# Changing a nanobody's interface with streptococcal PcsB

The target is the secreted antigen GbpB/SagA, or PcsB, a peptidoglycan hydrolase from Streptococcus.

Target sequence: MLLNFKLFSQKDTPWAGDWWGDAASWGANAARDGFRTGTTPEVGAIISWNDGALGHVAYVTAVNEEGQIQVLEANYRGQQWVDNFRDWFNPMDTIGEITYIYNN

Starting nanobody, numbered sequentially rather than by an antibody scheme: EVQLVESGGGLVQTGDSLRLSCAASGSIVSINPVAWFRQAPGKQRELVARVLSDGTINYADFAKVRFTISRDTAKQTVYLQMSSLRPEDTAVYYCAVSLDYPTYWGQGTQVTVSS

Predicted structure:
């Protein structure tokens, strides 16, 4: 069970469930459950990268005009705690198909 | 250890073809998402093409018709075949891999397309 899922469900994303499966599948599963999804970053959204394997998720805490974001995430470089590891980064630089899941 | 070395760039004419290569260390190409990005002077770096861990390939709109990404897992090499090159394709082209979610970049190879 991923640590970032527990953080999202308990603290910043109480609306997200732990039944969305692998991180790569969260976008599709959230859409099937009626959540809005898209490709535009938004503070308070969950970003999912489908990397063709397990994928990765993070909680968006900031967006700037250059399209960079800040996030809270776990499993970054294998780190098993939640932090703002990257500061500002371009989400497209992490290689994967991006889906944002918005809080309805 | 992550090492990516691009090659194959150069000065070419409008309409020419060019093949970029990215030699990767270890088995990085076999199991990790890999991509080509490019950065023109004064612009943000942009995705050109990527191959995901399951073999899924995605292209940016400008690349869909003219560029082909491929990989050779035996040689641990990623390729970008570019055709019908235009002056707008002038940029530094970077090979990239995401490993445990940081992205690692090669040093880049310059492609310059003259009119």
């Amino acid at each position: 069970m991923l640590l970032n899922f527990k953080l999202f469900s308990q603290k910043d994303t109480p609306w997200a469930g732990d039944w969305w499966g692998d991180a790569a599948s969260w976008g599709a599963n959230a859409a099937r459950d009626g959540f809005r999804t898209g490709t535009t970053p938004e503070v308070g959204a969950i970003i999912s990268w489908n990397d063709g394997a397990l994928g990765h998720v993070a909680y968006v805490t900031a967006v700037n005009e250059e399209g960079q974001i800040q996030v809270l995430e776990a499993n970054y470089r294998g780190q098993q705690w939640v932090d703002n590891f990257r500061d500002w980064f371009n989400p497209m630089d992490t290689i994967g198909e991006i889906t944002y899941i918005y809080n309805n | 250890e992550v090492q990516l070395v691009e090659s194959g760039g150069g000065l070419v004419q409008t309409g020419d073809s060019l093949r970029l290569s990215c030699a990767a260390s270890g088995s990085i190409v076999s199991i990790n998402p890999v991509a080509w990005f490019r950065q023109a002077p004064g612009k943000q770096r942009e995705l050109v093409a990527r191959v995901l861990s399951d073999g899924t390939i995605n292209y940016a709109d400008f690349a869909k018709v003219r560029f082909t990404i491929s990989r050779d897992t035996a040689k641990q090499t990623v390729y970008l075949q570019m055709s019908s090159l235009r002056p707008e394709d002038t940029a530094v082209y970077y090979c990239a891999v995401s490993l445990d979610y940081p992205t690692y970049w090669g040093q880049g190879t310059q492609v310059t397309v003259s009119s």

Every structure and outcome here comes from a computed prediction of the interface, and none has been measured in the laboratory.

## Candidate 1: Y101D

Tyr101, in the binder's CDR3, rests against target Gly55, His56 and Tyr76, and hydrogen-bonds to Asp51 and the Gly55 backbone. The calculation disfavors aspartate here relative to the starting design. Asp101 touches only Tyr76, and binder Asp100 loses its backbone hydrogen bond to target Arg77. Removing the ring probably costs packing, and a carboxylate near target Asp51 may add repulsion.

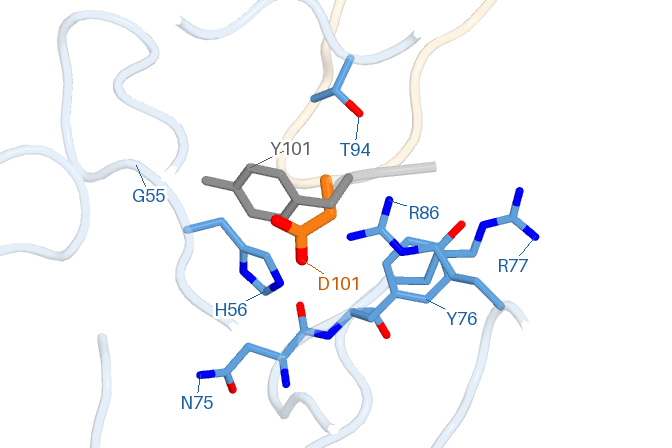
Y101D near target Gly55, His56 and Tyr76, with the old side chain gray, the new one orange and target residues blue. The close-ups each come from a single predicted structure, whose polar contacts are dashed; only those that persist from model to model count as bonds in the text.

## Candidate 2: L52I

Leu52 in CDR2 lies against target Asp51 and Glu97. Its isomer isoleucine is strongly disfavored, and the nanobody can no longer be placed reliably. Hydrophobicity hardly changes, so the likely problem is shape: isoleucine branches closer to the backbone.

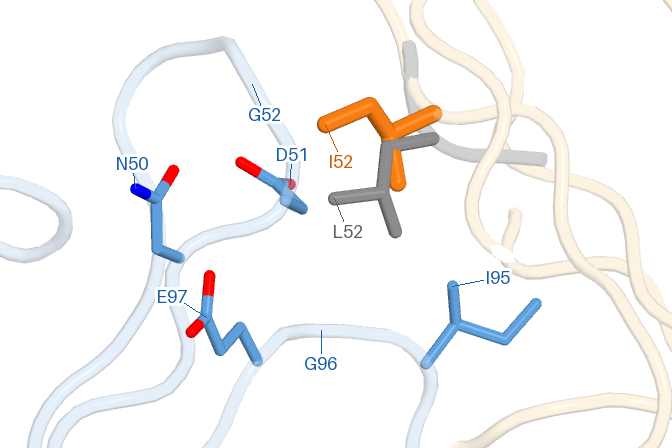
L52I beside target Asp51, Ile95 and Glu97.

## Candidate 3: L52N

Asparagine puts a polar amide where Leu52 meets target Asp51 and Glu97. This candidate also falls far below the starting design, with no dependable binding geometry. Asparagine branches where leucine does, which suggests that nonpolar character matters alongside shape.

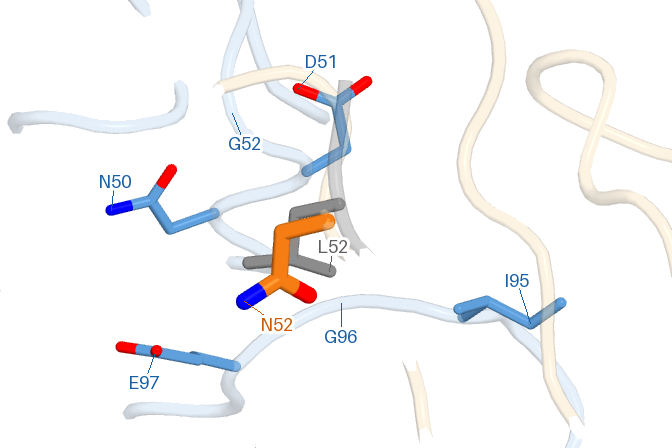
L52N laid onto the earlier design's pose, near target Asp51 and Glu97.

## Candidate 4: D54K

Asp54 in CDR2 touches target Gly52, and lysine reverses its charge. The calculation comes down heavily against the change and gives no trustworthy complex. There is no salt bridge to the target to lose, so the contacts leave this unexplained; perhaps the carboxylate supports the CDR2 turn.

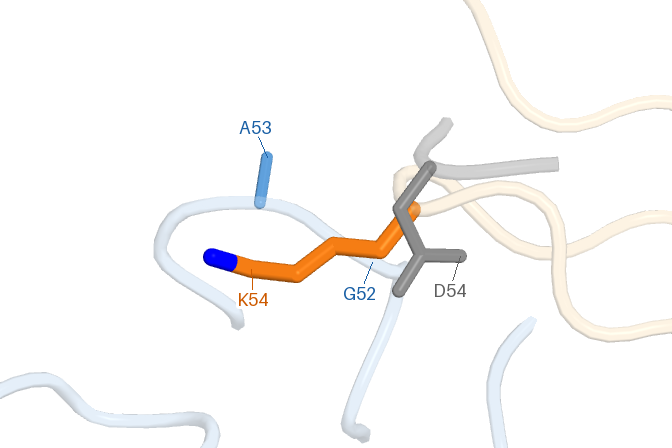
D54K laid onto the earlier design's pose, beside target Gly52 and Ala53.

## Candidate 5: D54L

Leucine replaces the same Asp54, offering target Gly52 an uncharged, greasy neighbor. It is strongly disfavored, and the docking becomes uncertain. Positive charge alone therefore seems an insufficient explanation for lysine's result, since both changes remove the acid.

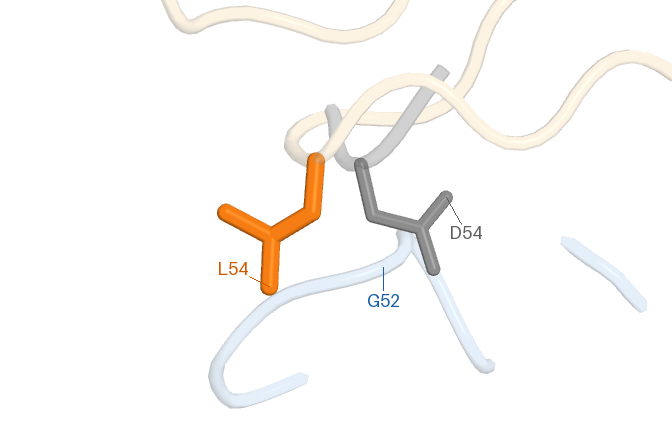
D54L next to target Gly52.

## Candidate 6: A35V, R50N and N58K

Binder Ala35 touches target Ile95, while binder Asn58 hydrogen-bonds to target Glu97. Arg50 in CDR2 runs along target Ile95, Gly96 and Glu97, bonding to the Gly96 backbone. Changing all three is disfavored by a wide margin, leaving no credible arrangement to inspect. Crowding at Ile95 or lost hydrogen bonds could be responsible, but the effects cannot be separated.

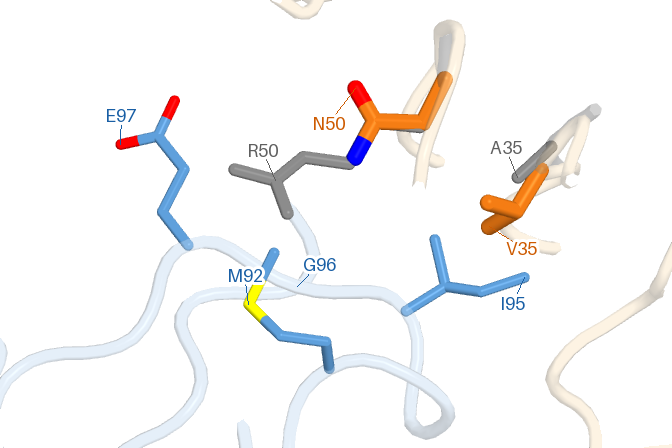
R50N and A35V laid onto the earlier design's pose, near target Ile95, Gly96 and Glu97.

## Candidate 7: P102F

Pro102 in CDR3 sits against target Tyr76 and Arg77. Phenylalanine is favored by the calculation, and this becomes the best design so far. Phe102 keeps both partners, and binder Asp54 gains a backbone hydrogen bond to target Gly52. The benefit may come from releasing proline's backbone constraint and need not depend on the aromatic ring.

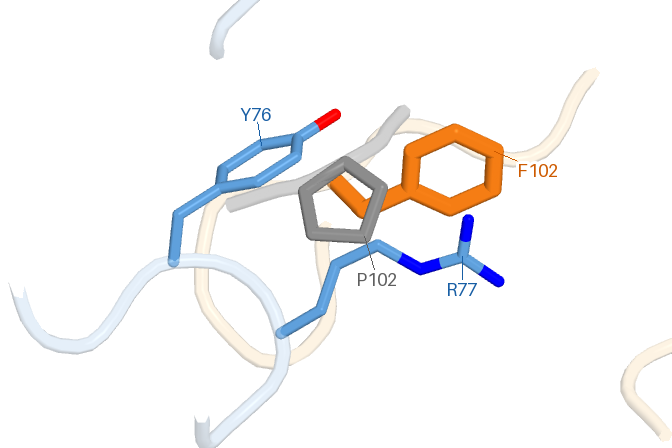
P102F against target Tyr76 and Arg77.

## Candidate 8: N58T

Threonine replaces binder Asn58, a hydrogen-bond partner of target Glu97. The calculation is essentially indifferent, so asparagine stays. Thr58 has no persistent target contact, and binder Arg50 loses its bond to the target Gly96 backbone. Neither bond appears decisive here.

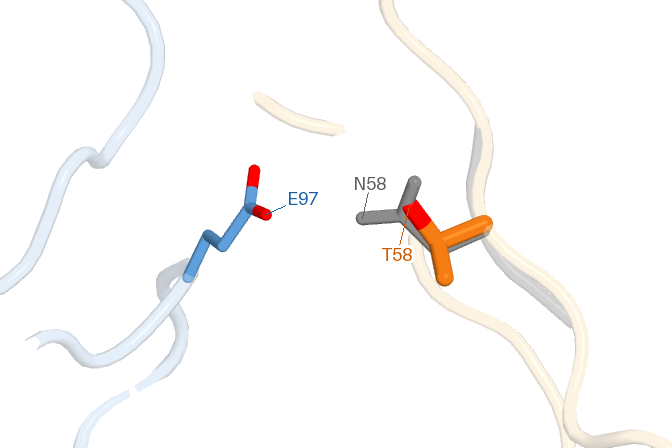
N58T near target Glu97.

## Candidate 9: Y101H

In the best design so far, binder Tyr101 contacts target Gly55 and His56 and makes hydrogen bonds with Gly55 and Thr94. The calculation favors histidine, which is carried forward with Phe102. His101 retains only the packing against His56, so the contacts do not explain the gain. A smaller ring may fit more easily while preserving the packing that aspartate loses.

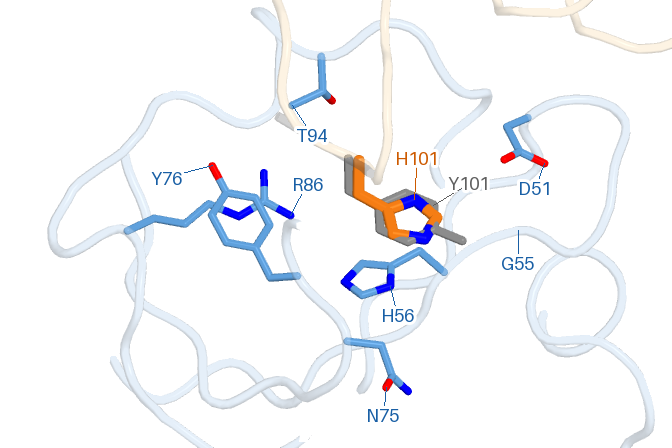
Y101H among target Asp51, Gly55, His56 and Thr94.

## Candidate 10: L52W, D54T and T103R

Binder Leu52 contacts target Asp51 and Glu97, and binder Asp54 pairs its backbone with target Gly52. Thr103 in CDR3 only grazes target Asp93, Thr94 and Ile95. The combination is heavily disfavored and yields no convincing complex. It disturbs two CDR2 positions already seen to be sensitive, though arginine could contribute too.

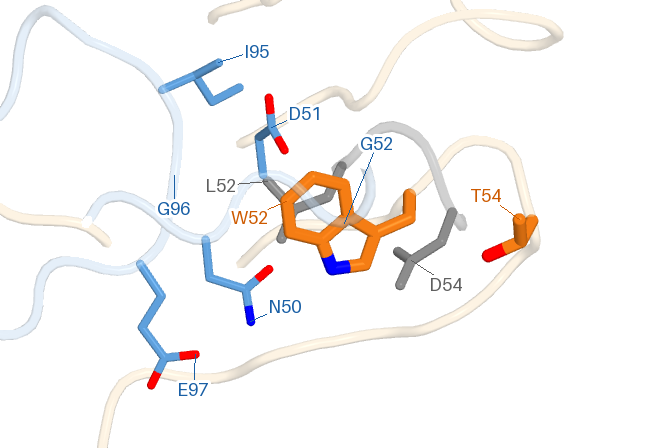
L52W and D54T near target Asp51, Gly52 and Glu97.

## Candidate 11: I31N

Ile31 in CDR1 makes no lasting contact with the target. Asparagine is neither favored nor disfavored, and is not kept. It also stays clear of the target, which probably explains the tolerance. Binder Gln44 loses its hydrogen bond to target Glu66, and binder Leu52 its contact with target Glu97, at no evident cost.

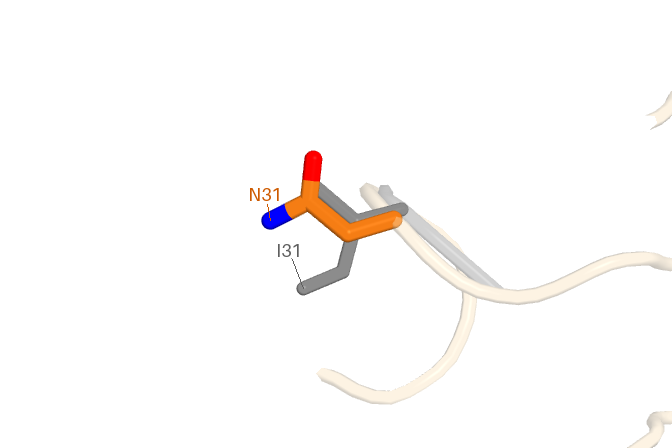
I31N, with no target residue close enough to draw.

## Candidate 12: A96D

Ala96, at the base of the binder's CDR3, just brushes target Ile95. With aspartate, the candidate is strongly disfavored and its placement is unreliable. A larger, charged group is probably hard to accommodate beside that hydrophobic side chain, however light the original contact.

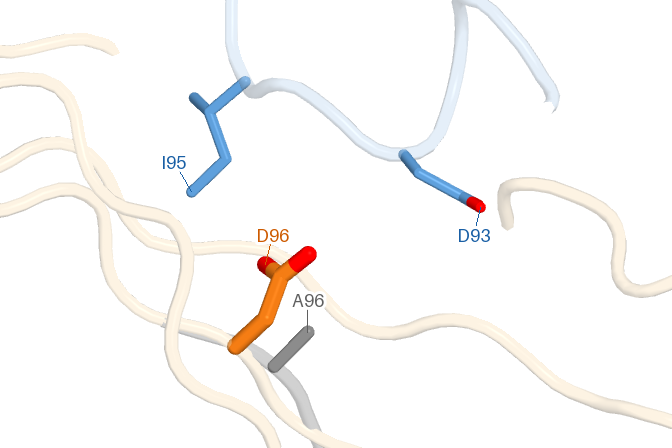
A96D near target Asp93 and Ile95.

## Candidate 13: I28V, L99I and F102A

Of these binder residues, only Phe102 steadily touches the target, at Tyr76 and Arg77. The calculation favors the trio, and all three changes join His101 in the best design so far. Ala102 keeps both partners, while Val28 and Ile99 remain off the interface. Binder Phe37 gains contact with target Ile95, and binder Leu52 loses target Glu97. A large ring at 102 seems unnecessary, although no single change can take the credit.

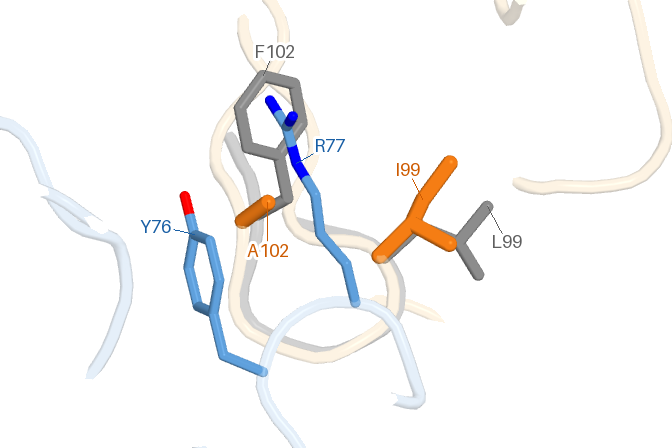
F102A and L99I, with target Tyr76 and Arg77.

## Candidate 14: R50H

Binder Arg50 now lies against target Ile95 and Glu97 and hydrogen-bonds to the Gly96 backbone. Histidine comes out about level, so arginine remains. His50 contacts Ile95 and Gly96, while binder Leu52 and Asn58 regain their interactions with target Glu97. These may offset the lost bond.

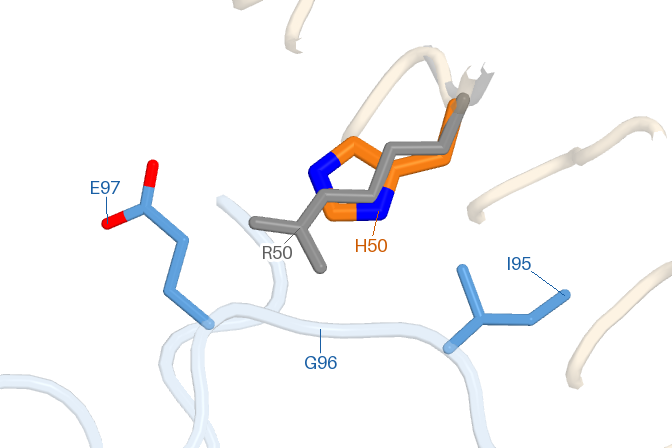
R50H beside target Ile95, Gly96 and Glu97.

## Candidate 15: P33R, D100W and A102K

Pro33 in CDR1 touches target Asp51 and Ile95. In CDR3, Asp100 pairs its backbone with target Arg77, and Ala102 meets target Tyr76 and Arg77. Enlarging all three is sharply disfavored, with no well-defined binding mode. Crowding is plausible, as is repulsion between the new lysine and Arg77, but neither is isolated.

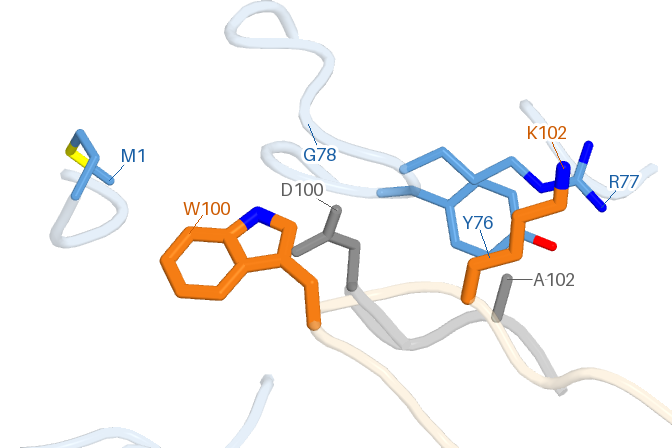
D100W and A102K laid onto the earlier design's pose, near target Tyr76, Arg77 and Gly78.

## Candidate 16: L52H

Binder Leu52 at this stage rests on target Asp51 alone. The calculation strongly disfavors histidine, which merely skims target Asn50, Gly52 and Ala53. Target Asp93 loses its packing with binder Phe37 and its salt bridge with binder Arg45, and binder Arg50 loses its bond to target Gly96. A poor local fit seems to shift the wider interface.

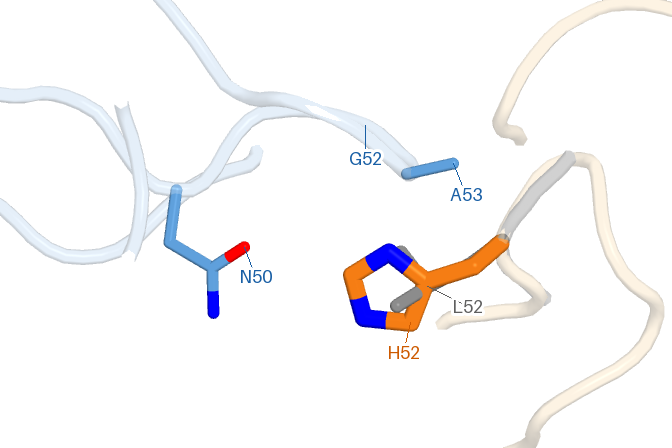
L52H near target Asn50, Gly52 and Ala53, with the old binder laid onto the new pose.

## Candidate 17: D54E

Binder Asp54 touches target Gly52 and shares a backbone hydrogen bond with it. Lengthening it to glutamate makes little difference to the calculation, and the change is not adopted. Glu54 keeps the packing without that bond, while binder Arg50 gains one to the target Ile95 backbone. Set beside lysine and leucine, this suggests that negative charge matters more than exact length.

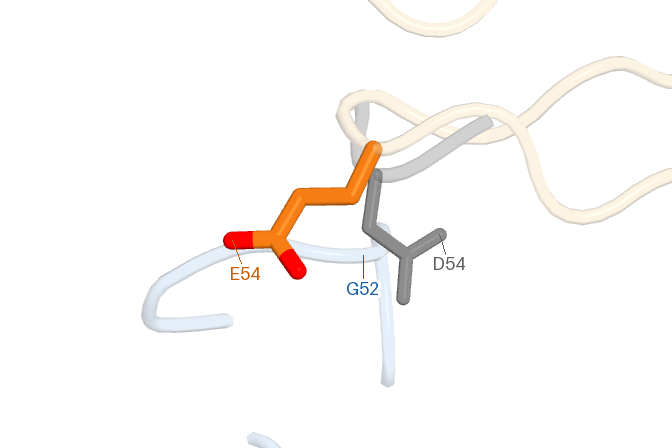
D54E next to target Gly52.

## The resulting design and what the target wants

Candidate 13 is the best overall, and the calculation favors it strongly over the start. It carries I28V, L99I, Y101H and P102A, and its interface is predicted with confidence.

Its sequence: EVQLVESGGGLVQTGDSLRLSCAASGSVVSINPVAWFRQAPGKQRELVARVLSDGTINYADFAKVRFTISRDTAKQTVYLQMSSLRPEDTAVYYCAVSIDHATYWGQGTQVTVSS

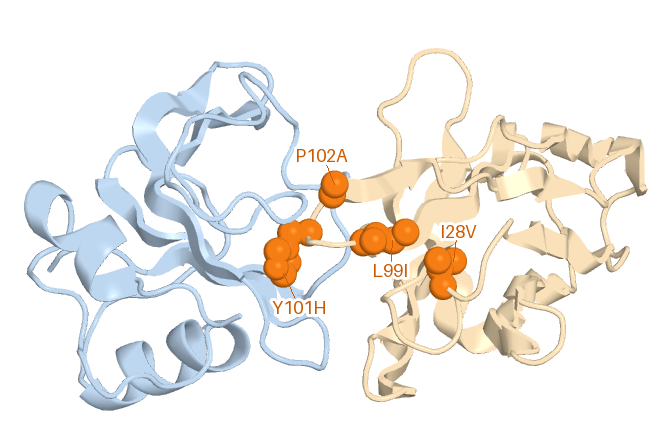
The whole final complex, with the target pale blue, the binder pale orange and side chains that differ from the start as orange spheres.

The modelled interface centers on target Ile95, surrounded by binder Pro33, Ala35, Phe37, Arg50, Ser98 and Thr103. Nearby, target Asp93 forms a salt bridge with binder Arg45 and lies against binder Phe37 and Trp105. Most of these positions are not varied alone, but the predictions favor alanine over an acid at binder position 96 and accept arginine or histidine at 50.

Against target Asp51 and Gly52, where binder Ser53 and Asp54 make backbone hydrogen bonds, the predictions favor leucine at 52 and an acidic residue at 54. They argue against isoleucine, asparagine or histidine at 52, and lysine or leucine at 54. Binder positions 31 and 58 each tolerate the one change tried alone.

In CDR3, the predictions favor a ring at 101 facing target His56, with histidine ahead of tyrosine and aspartate best avoided. At 102, facing target Tyr76 and Arg77, they favor replacing proline with phenylalanine or, alongside Val28 and Ile99, with alanine.